# Reading the interface between a nanobody and a DUF4265 protein

The target is a DUF4265 domain-containing protein from Actinomycetes.

Target sequence: MSVRYLYTTLNSGRVIADTDTFLSEGKQQWPDCRTISVASADREVDVEILTPPDGASTIISHFRDGRLISVGGADFEEAADIAVWVRSLNPDPNLMLWFTTNSFDGHTVLTPGITAQEVIDQWVDHREHDPFVEYPEYLS

Starting nanobody, numbered sequentially along the chain: QLQLVESGGGLVQAGGSMRLSCAASGTISEDINGWHRQAPGKQRELVAKILMYVTNYDDSVKGRFTISRDNTKNTVYLQMNSLKVEDTAVYYCAAVNPGGGMKTYWGQGTQVTVSS

A model of the two together, with the target as the first chain:
Amino acid sequence: MSVRYLYTTLNSGRVIADTDTFLSEGKQQWPDCRTISVASADREVDVEILTPPDGASTIISHFRDGRLISVGGADFEEAADIAVWVRSLNPDPNLMLWFTTNSFDGHTVLTPGITAQEVIDQWVDHREHDPFVEYPEYLS
Amino acid sequence: QLQLVESGGGLVQAGGSMRLSCAASGTISEDINGWHRQAPGKQRELVAKILMYVTNYDDSVKGRFTISRDNTKNTVYLQMNSLKVEDTAVYYCAAVNPGGGMKTYWGQGTQVTVSS
């Protein structure tokens, strides 16, 4: 049973990063990483970064439209560290960016300057909180 | 303001199937969409939700219900199979617009009655 972590913008007119930015910033963050280009136009993923490049690699996948990054081979704490990096790729304060899982069982909103501890501490477990009912439209 | 209208409810025998639709008056591709239900005397409960490619279900409906979304039609669906009498409820669709201050829009509901 493997969890994939997802980092997605909810703004259709905005991207997290284009392909070139994702690769250049990823190589800067993980100098020893390996990159893989996905040549098939049928695939939604266009490039991946493997960190580190050995058999215990975390795989960070960039989606072609720049609106979704997914991570496999990471635990929750490592995924939170990656969330900080992902948020840094686009500093626009109007970007709505969510950190979630492939089972959509919770989320953290990734605000500009969020720390890894805040990503963990602000996780909303959807089994405890219905995301449709307890949203702060009632309070400022 | 976004309006949601459910359809497709009615009477069905236990073991049967039914598909609910939720037509939205505007674009829902950037929303979190969900289905809730409320049985007589019970609180409204979340049954299924969808965000982009990922879905999540209440344990009571896993394997039997499927949520899907057609963004070109601004419509959310709930396919219900292997229906049980305990699935009898008013079903509500909902949409949350995260970019708009996390405001939730609700439909008026559609009755599903499962007879034994």
């Amino acid at each position: 049973m493997s969890v994939r972590y997802l980092y997605t913008t909810l703004n259709s007119g905005r991207v997290i990063a284009d392909t070139d930015t994702f690769l250049s910033e990823g190589k800067q963050q993980w100098p020893d990483c390996r990159t893989i280009s996905v040549a098939s136009a049928d695939r939604e993923v266009d490039v991946e970064i493997l960190t580190p490049p050995d058999g215990a690699s975390t795989i960070i996948s960039h989606f072609r439209d720049g609106r979704l990054i997914s991570v496999g081979g990471a635990d929750f704490e490592e995924a939170a560290d990656i969330a900080v990096w992902v948020r840094s790729l686009n500093p626009d304060p109007n970007l709505m960016l969510w950190f979630t899982t492939n089972s959509f069982d919770g989320h953290t909103v990734l605000t500009p300057g969020i720390t890894a501890q805040e990503v963990i501490d602000q996780w909303v477990d959807h089994r405890e909180h219905d995301p449709f009912v307890e949203y702060p439209e009632y309070l400022s | 303001q976004l309006q949601l209208v459910e359809s497709g409810g009615g009477l069905v025998q236990a073991g049967g199937s039914m598909r609910l639709s939720c037509a939205a008056s505007g674009t829902i591709s950037e929303d979190i969409n969900g289905w809730h239900r409320q049985a007589p005397g019970k609180q409204r409960e979340l049954v299924a939700k969808i965000l982009m490619y990922v879905t999540n279900y209440d344990d009571s409906v896993k394997g039997r219900f499927t949520i899907s979304r057609d963004n070109t039609k601004n419509t959310v669906y709930l396919q219900m199979n292997s229906l049980k009498v305990e699935d009898t409820a008013v079903y509500y669709c909902a949409a949350v617009n995260p970019g708009g201050g996390m405001k939730t829009y609700w439909g008026q509901g559609t009755q599903v009655t499962v007879s034994s």

Every structure and binding outcome here is computed, not measured.

## The loops around the target's aromatic residues

What happens when the binder takes Leu51Phe, Met102Phe and Thr104Lys together? Leu51 rests on the target's Leu10, Trp98 and Phe104, Met102 touches its Trp98 and Tyr135, and Thr104 hydrogen-bonds to its Phe132 backbone. The variant ranks far worse than the start. No reliable complex emerges, so contacts cannot explain the drop.

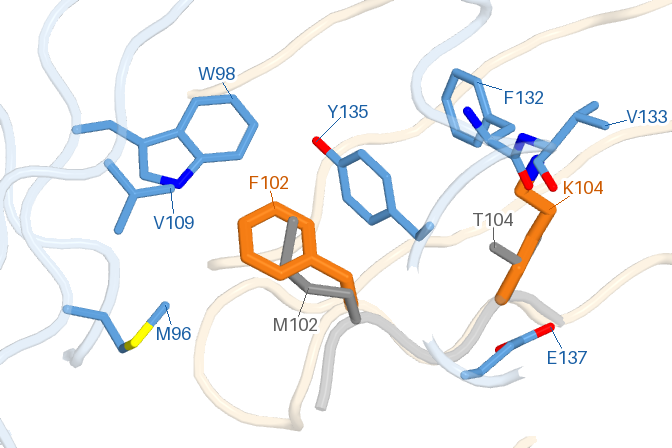
Met102Phe and Thr104Lys are overlaid on the earlier pose, with old side chains gray, new ones orange, and target residues including Trp98, Phe132 and Tyr135 blue. In every panel, a dashed line is a polar contact in that particular model; the text goes by what most predictions agree on, which may be fewer bonds.

How does Met102Phe fare alongside Asn33Phe and Thr55Ser? Met102 lies against target Trp98 and Tyr135, while Asn33 only grazes target Phe132, and Thr55 target Ser103 and Phe104. Predicted affinity falls far below that of the start. The binder's placement is uncertain, and no single mutation can be blamed.

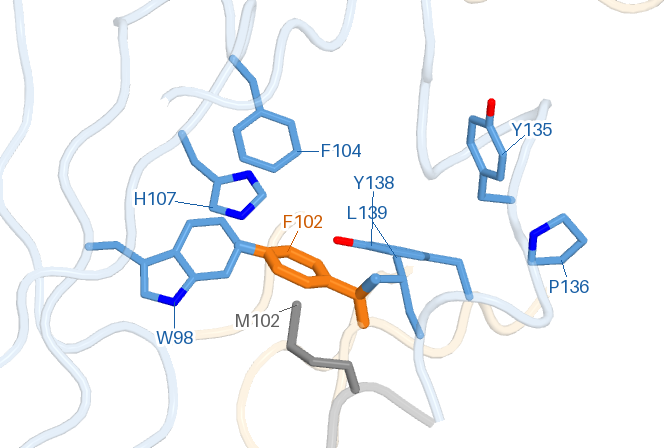
Met102Phe is shown near target Trp98, Tyr135 and Leu139.

What about the polar pair Glu30Ser and Asn56His? Glu30 hydrogen-bonds to the target's Ser12, and Asn56 bonds to its Ser103 backbone while touching its Phe104. This variant scores far below the start, with no dependable pose. Losing the acid at position 30 may matter, though the round cannot separate the mutations.

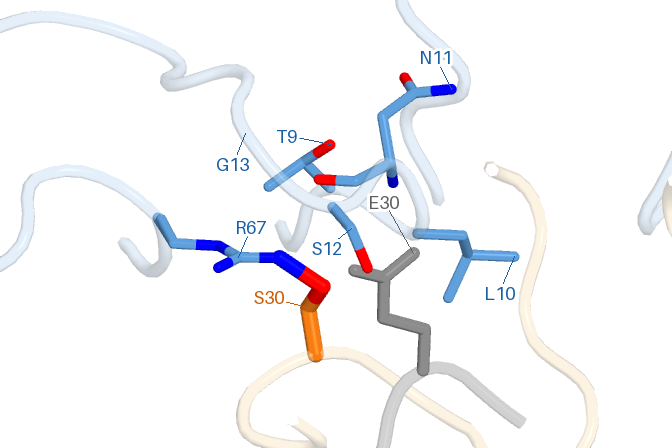
Glu30Ser appears with target Asn11, Ser12 and Arg67.

What do Glu30Leu and Gly101Arg do, given that Glu30 bonds to target Ser12 and Gly101 has no lasting contact? Predicted affinity falls steeply from the start. The binder shifts: Leu30 finds no steady partner, Arg101 touches target Ser140, and binder Asp31 pairs with target Arg67. Framework His36 and Leu46 lose their hold on target Asp130, which may outweigh those gains.

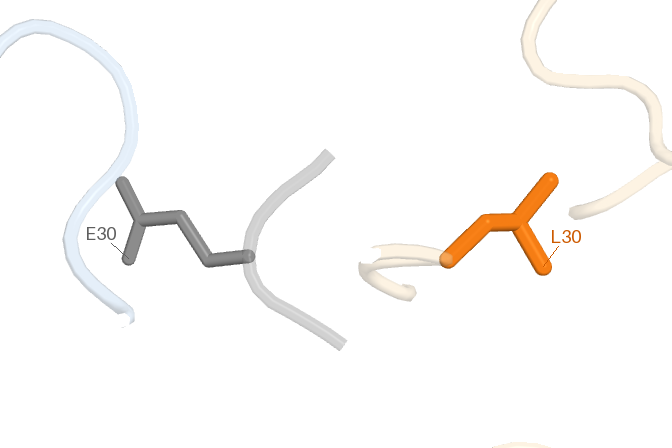
Glu30Leu is shown with the old binder overlaid on the new pose.

How do the larger side chains of Asn56Tyr and Val96Leu perform? Asn56 meets target Ser103 and Phe104, and Val96 sits against target Phe132 and Tyr135. The pair ranks far worse than the start. Crowding is plausible, but there is no trustworthy model of the complex to confirm it.

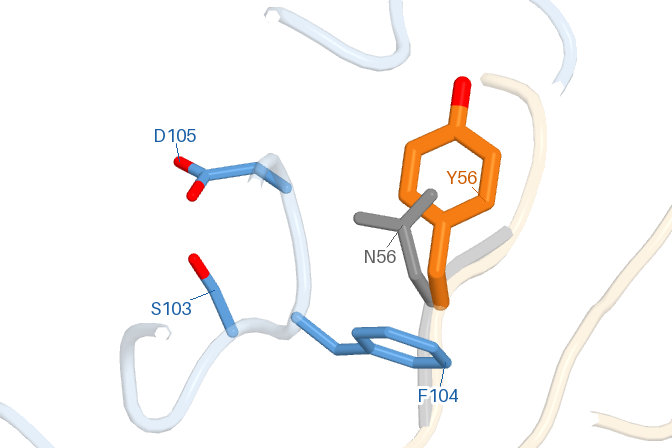
Asn56Tyr is overlaid on the earlier pose beside target Ser103, Phe104 and Asp105.

Binder Gly34 brushes target Phe132, and binder Thr104 bonds to that residue's backbone, so what follows from Gly34Val and Thr104Ser? The result scores far below the start. Val34 now presses on Phe132, Ser104 lacks the backbone bond, and binder His36 trades target Asp130 for the Phe132 backbone as the pose shifts. Valine may be taking space that the ring needs.

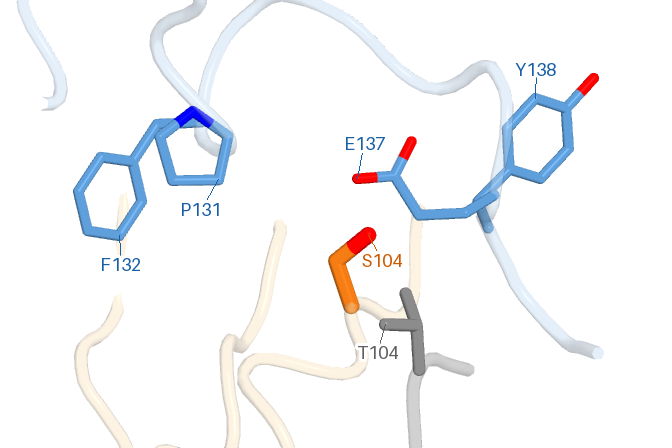
Thr104Ser is drawn with target Pro131, Phe132 and Tyr138.

Where do Glu30Ser, Gly34Trp and Met102Tyr lead? On the target, Glu30 bonds to Ser12, Gly34 skims Phe132, and Met102 contacts Trp98 and Tyr135. Relative to the start, predicted affinity falls sharply. The pose is unresolved, although fitting tryptophan into a glycine's space is one likely difficulty.

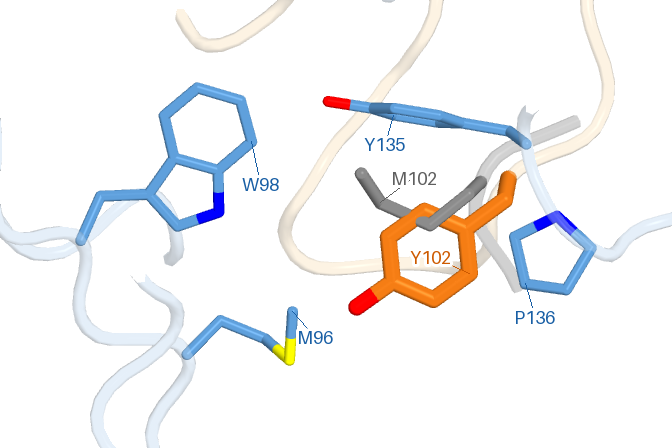
Met102Tyr is overlaid on the earlier pose near target Met96, Trp98 and Tyr135.

And what of Lys49Met with Asn56His and Met102Phe? Lys49 lies among target Phe104, His126, Pro131 and Phe132, Asn56 bonds to target Ser103, and Met102 touches target Trp98 and Tyr135. The variant ranks worse, leaving the start as the best design so far. Met49 and His56 preserve the old contacts, while Phe102 exchanges Trp98 for target Leu139. That exchange, or the packing lost at binder Glu30 and Leu46, could account for the cost.

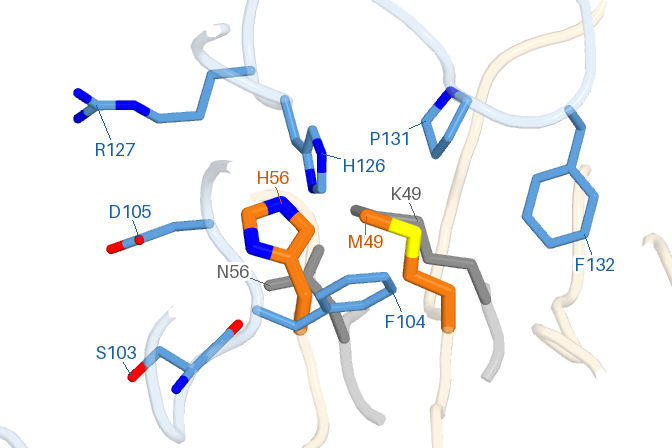
Lys49Met and Asn56His appear with target Ser103, Phe104, His126 and Phe132.

## CDR2 and the neighboring loops

What changes with Met52Gln, Tyr53Arg and Gly101Lys? Met52 hardly reaches target Thr8, Tyr53 leans on target Leu68, and Gly101 has no steady partner. Predicted affinity rises above the start, and all three mutations are carried forward. Gln52 hydrogen-bonds to Thr8, and Arg53 forms salt bridges with target Glu44 and Asp65 while touching target Phe63 and Leu68. Lys101 makes no stable contact, so the new polar pairings in CDR2 are the likelier explanation, though no mutation is tested alone.

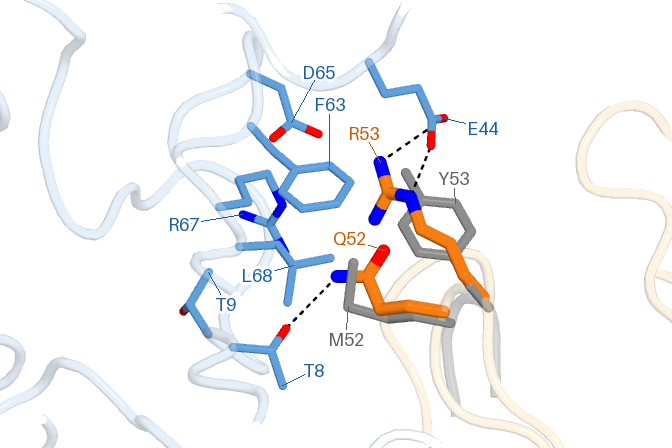
Tyr53Arg and Met52Gln are shown with target Thr8, Glu44, Asp65 and Leu68.

With Gln52 bonded to target Thr8 and Arg53 paired with target Glu44 and Asp65, what do Gln52Arg and Arg53Tyr bring? The variant scores above the best design so far and replaces it. Arg52 takes over the salt bridges, despite the like charge of target Arg67 nearby, and Tyr53 covers target Leu6, Phe63 and Leu68. This arrangement seems to serve both surfaces, offering a positive charge to the acids and a ring to the hydrophobic patch.

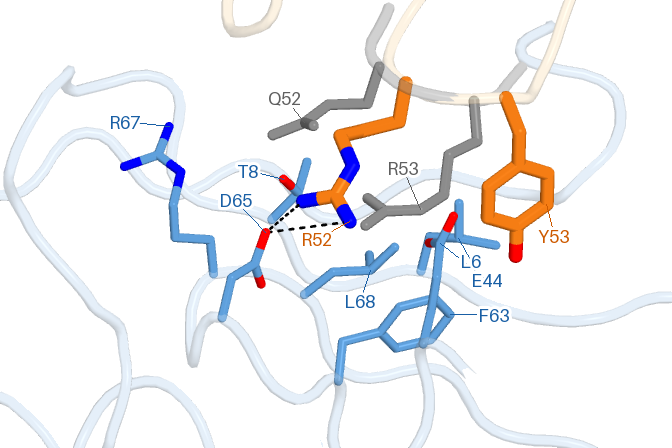
Arg53Tyr and Gln52Arg are drawn among target Leu6, Glu44, Phe63, Asp65 and Leu68.

How do Asn33Tyr and Gly34Tyr work out, when both old residues make only glancing contact with target Phe132? They rank far worse than the best design so far, and no convincing pose is found. A light contact need not mean there is room for an aromatic ring.

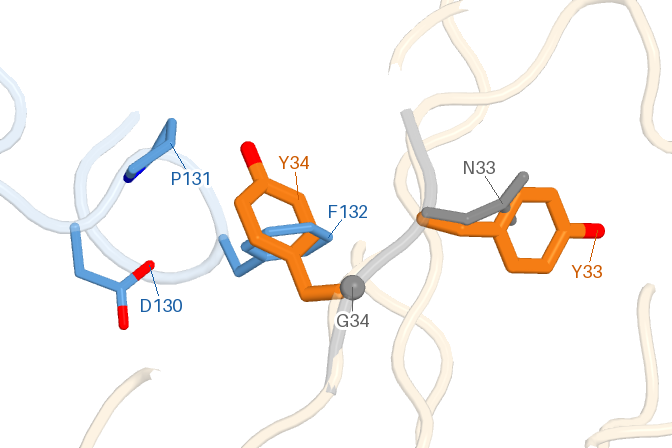
Gly34Tyr and Asn33Tyr are overlaid on the earlier pose by target Asp130, Pro131 and Phe132.

What is the effect of Ile32Leu with Arg52Glu? Ile32 touches target Leu10, Trp98, Phe104 and Phe132, and Arg52 pairs with target Glu44 and Asp65. Predicted affinity falls below the best design so far. Leu32 keeps the aromatic contacts, while Glu52 leaves the acids for a salt bridge with target Arg67. That bridge may be a poorer bargain, although the change in shape at position 32 could contribute.

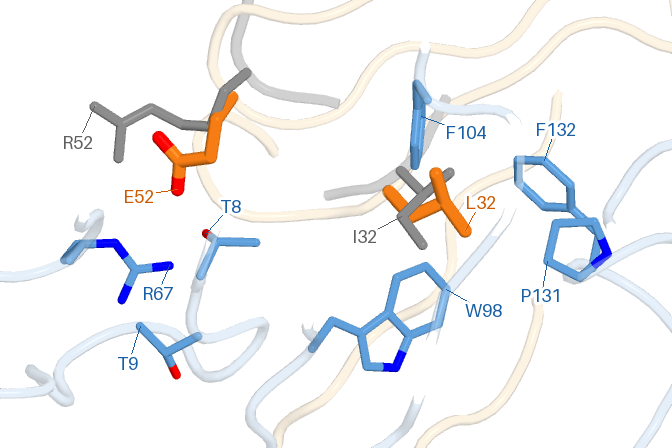
Ile32Leu and Arg52Glu appear with target Arg67, Trp98, Phe104 and Phe132.

What if Arg52Lys comes with Gly34Asp and Ile50Asn? Arg52 bridges to target Glu44 and Asp65, whereas Gly34 and Ile50 just graze target Phe132 and Phe104, respectively. The combination scores far below the best design so far and cannot be placed reliably. Since lysine keeps the positive charge, the polar groups introduced near those rings are reasonable suspects, but lysine's own effect is unknown.

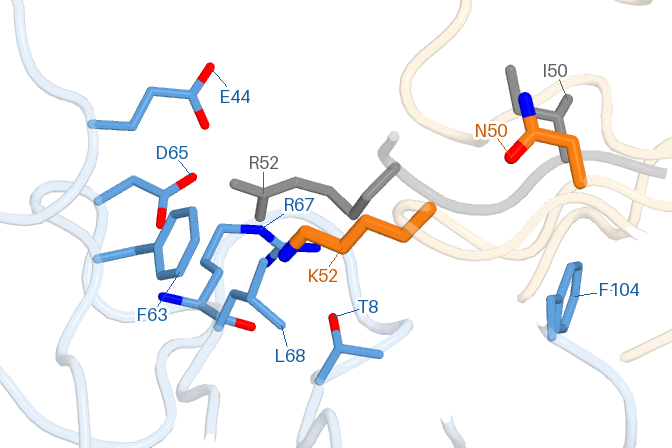
Arg52Lys and Ile50Asn are overlaid on the earlier pose near target Glu44, Asp65 and Phe104.

How does the design respond to Arg52Phe and Thr104Lys? Arg52 engages the same target acids, and Thr104 hydrogen-bonds to the target's Tyr135 and Phe132 backbone. Against the best design so far, there is a large fall in predicted affinity. No clear pose is available, but phenylalanine cannot form salt bridges, which may be part of the reason.

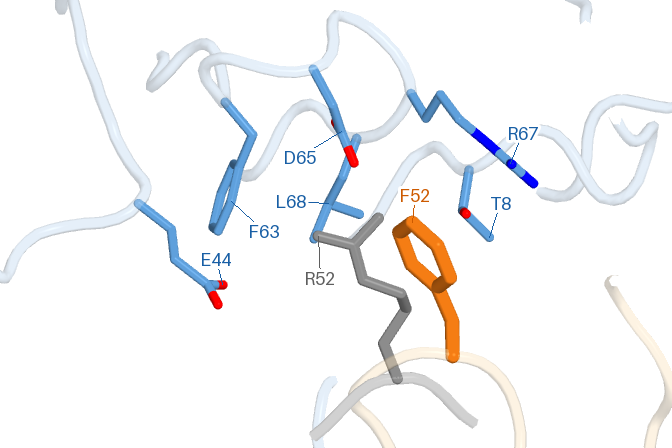
Arg52Phe is shown with target Glu44, Asp65, Arg67 and Leu68.

## Contacts across CDR1, CDR2 and CDR3

What comes of shortening two side chains with Glu30Asp and Met102Val? At this stage Glu30 bonds to target Ser12 and pairs with target Arg67, and Met102 touches target Leu10 and Met96. The variant ranks better than the best design so far, and both mutations are kept. Asp30 retains the salt bridge and still lies against Ser12, while Val102 scarcely reaches target Tyr135. Binder Asn97 gains a bond to the Leu10 backbone, and binder Pro98 meets target Trp98, suggesting that the shorter pair lets CDR3 settle more closely.

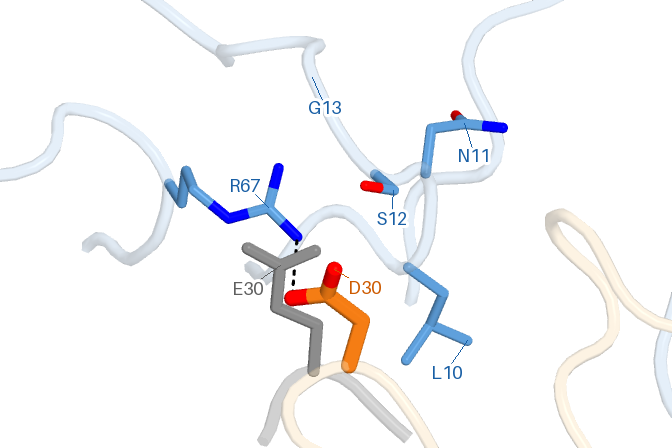
Glu30Asp is drawn beside target Leu10, Ser12 and Arg67.

Where do Asn33Val, Asn56Ser and Thr104Lys place the design? On the target, Asn33 brushes Phe132, Asn56 bonds to the Ser103 backbone, and Thr104 to the Phe132 backbone. It scores far below the best design so far. Val33 and Lys104 keep their predecessors' contacts, but Ser56 loses its hydrogen bond, and binder Lys49, Arg52 and Tyr53 each lose some packing. Serine may be too short to anchor CDR2, though the other mutations are not cleared.

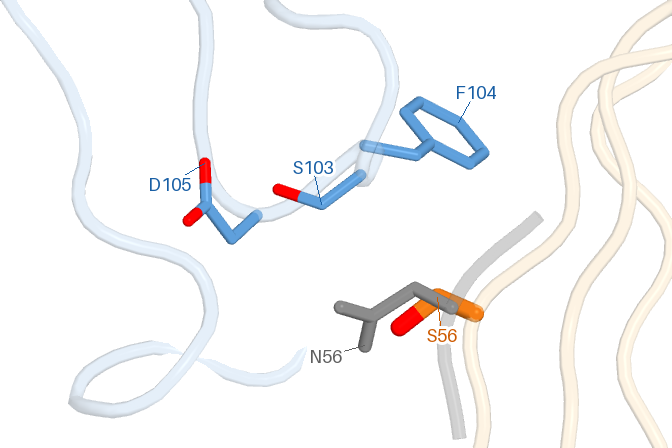
Asn56Ser appears next to target Ser103, Phe104 and Asp105.

What about Leu51Lys and Lys101Val? Leu51 nestles against target Leu10 and Phe104, and Lys101 bonds through its own backbone to target Tyr135. Predicted affinity falls far below the best design so far, and the pose is uncertain. A likely cost is placing a charge against a hydrophobic surface, where it would lose contact with water.

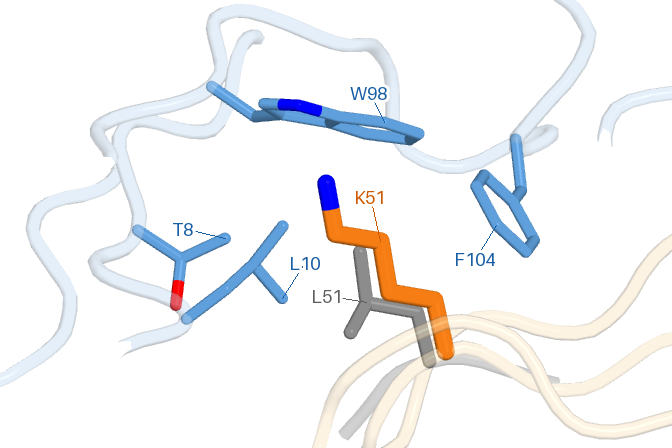
Leu51Lys is overlaid on the earlier pose among target Leu10, Trp98 and Phe104.

What happens when two glycines gain small side chains, in Gly34Ala and Gly99Ser? Gly34 skims target Phe132, and the Gly99 backbone bonds to target Asn11. The variant ranks far worse than the best design so far. Ala34 contacts Phe132, binder Leu46 loses touch with it, binder Lys49 loses its bond to target His126, and Ser99 has no steady partner. Even a methyl group may crowd the ring, and serine may disfavor the loop shape that glycine allows.

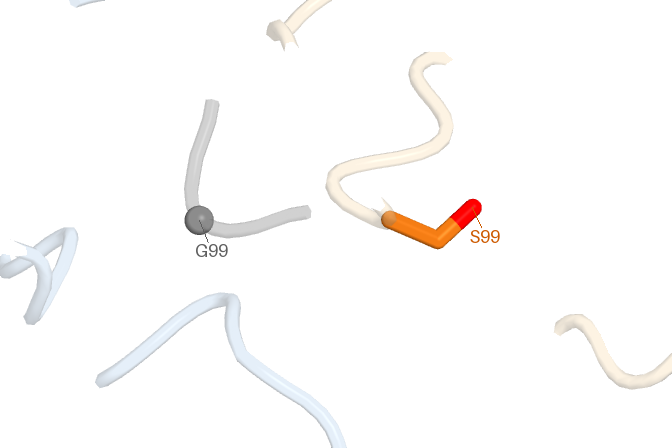
Gly99Ser is shown with the old binder superimposed on the new pose.

## The whole interface

The best design overall carries Glu30Asp, Met52Arg, Gly101Lys and Met102Val. It ranks far better than the start, and its interface is predicted with confidence.

Its sequence: QLQLVESGGGLVQAGGSMRLSCAASGTISDDINGWHRQAPGKQRELVAKILRYVTNYDDSVKGRFTISRDNTKNTVYLQMNSLKVEDTAVYYCAAVNPGGKVKTYWGQGTQVTVSS

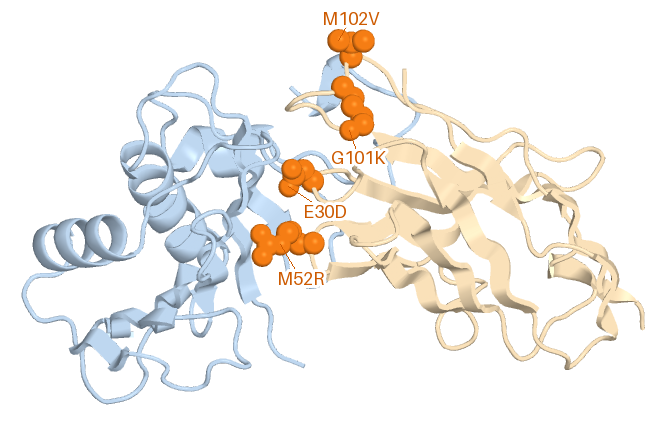
The whole final complex is shown with the target pale blue, the binder pale orange, and side chains that differ from the start as orange spheres.

What does this target want from a binder? The predictions favor close hydrophobic packing around its aromatic residues. Binder Ile32, Ala94 and Val96, with framework His36, Leu46 and Trp106, surround target Phe132. Binder Lys49, Leu51 and Val54 cover target Phe104, and binder Pro98 lies against target Trp98 and Tyr135.

Around that core, they favor matched polar groups: arginine at binder position 52 for target Glu44 and Asp65, and an acid at position 30 for target Arg67. Binder Tyr53 supplies a ring for the hydrophobic patch beside those target acids, while binder Asn56, Asn97 and Thr104 hydrogen-bond to the target's backbone.

The predictions disfavor variants that replace binder Gly34, Asn56 or Thr104, put a ring or a positive charge at position 51, or place an aromatic residue at 102. Because those mutations always come with others, these cautions are patterns and do not prove individual effects. The most often repeated pattern is at position 34, where every replacement, from alanine to tryptophan, accompanies a large fall in predicted affinity.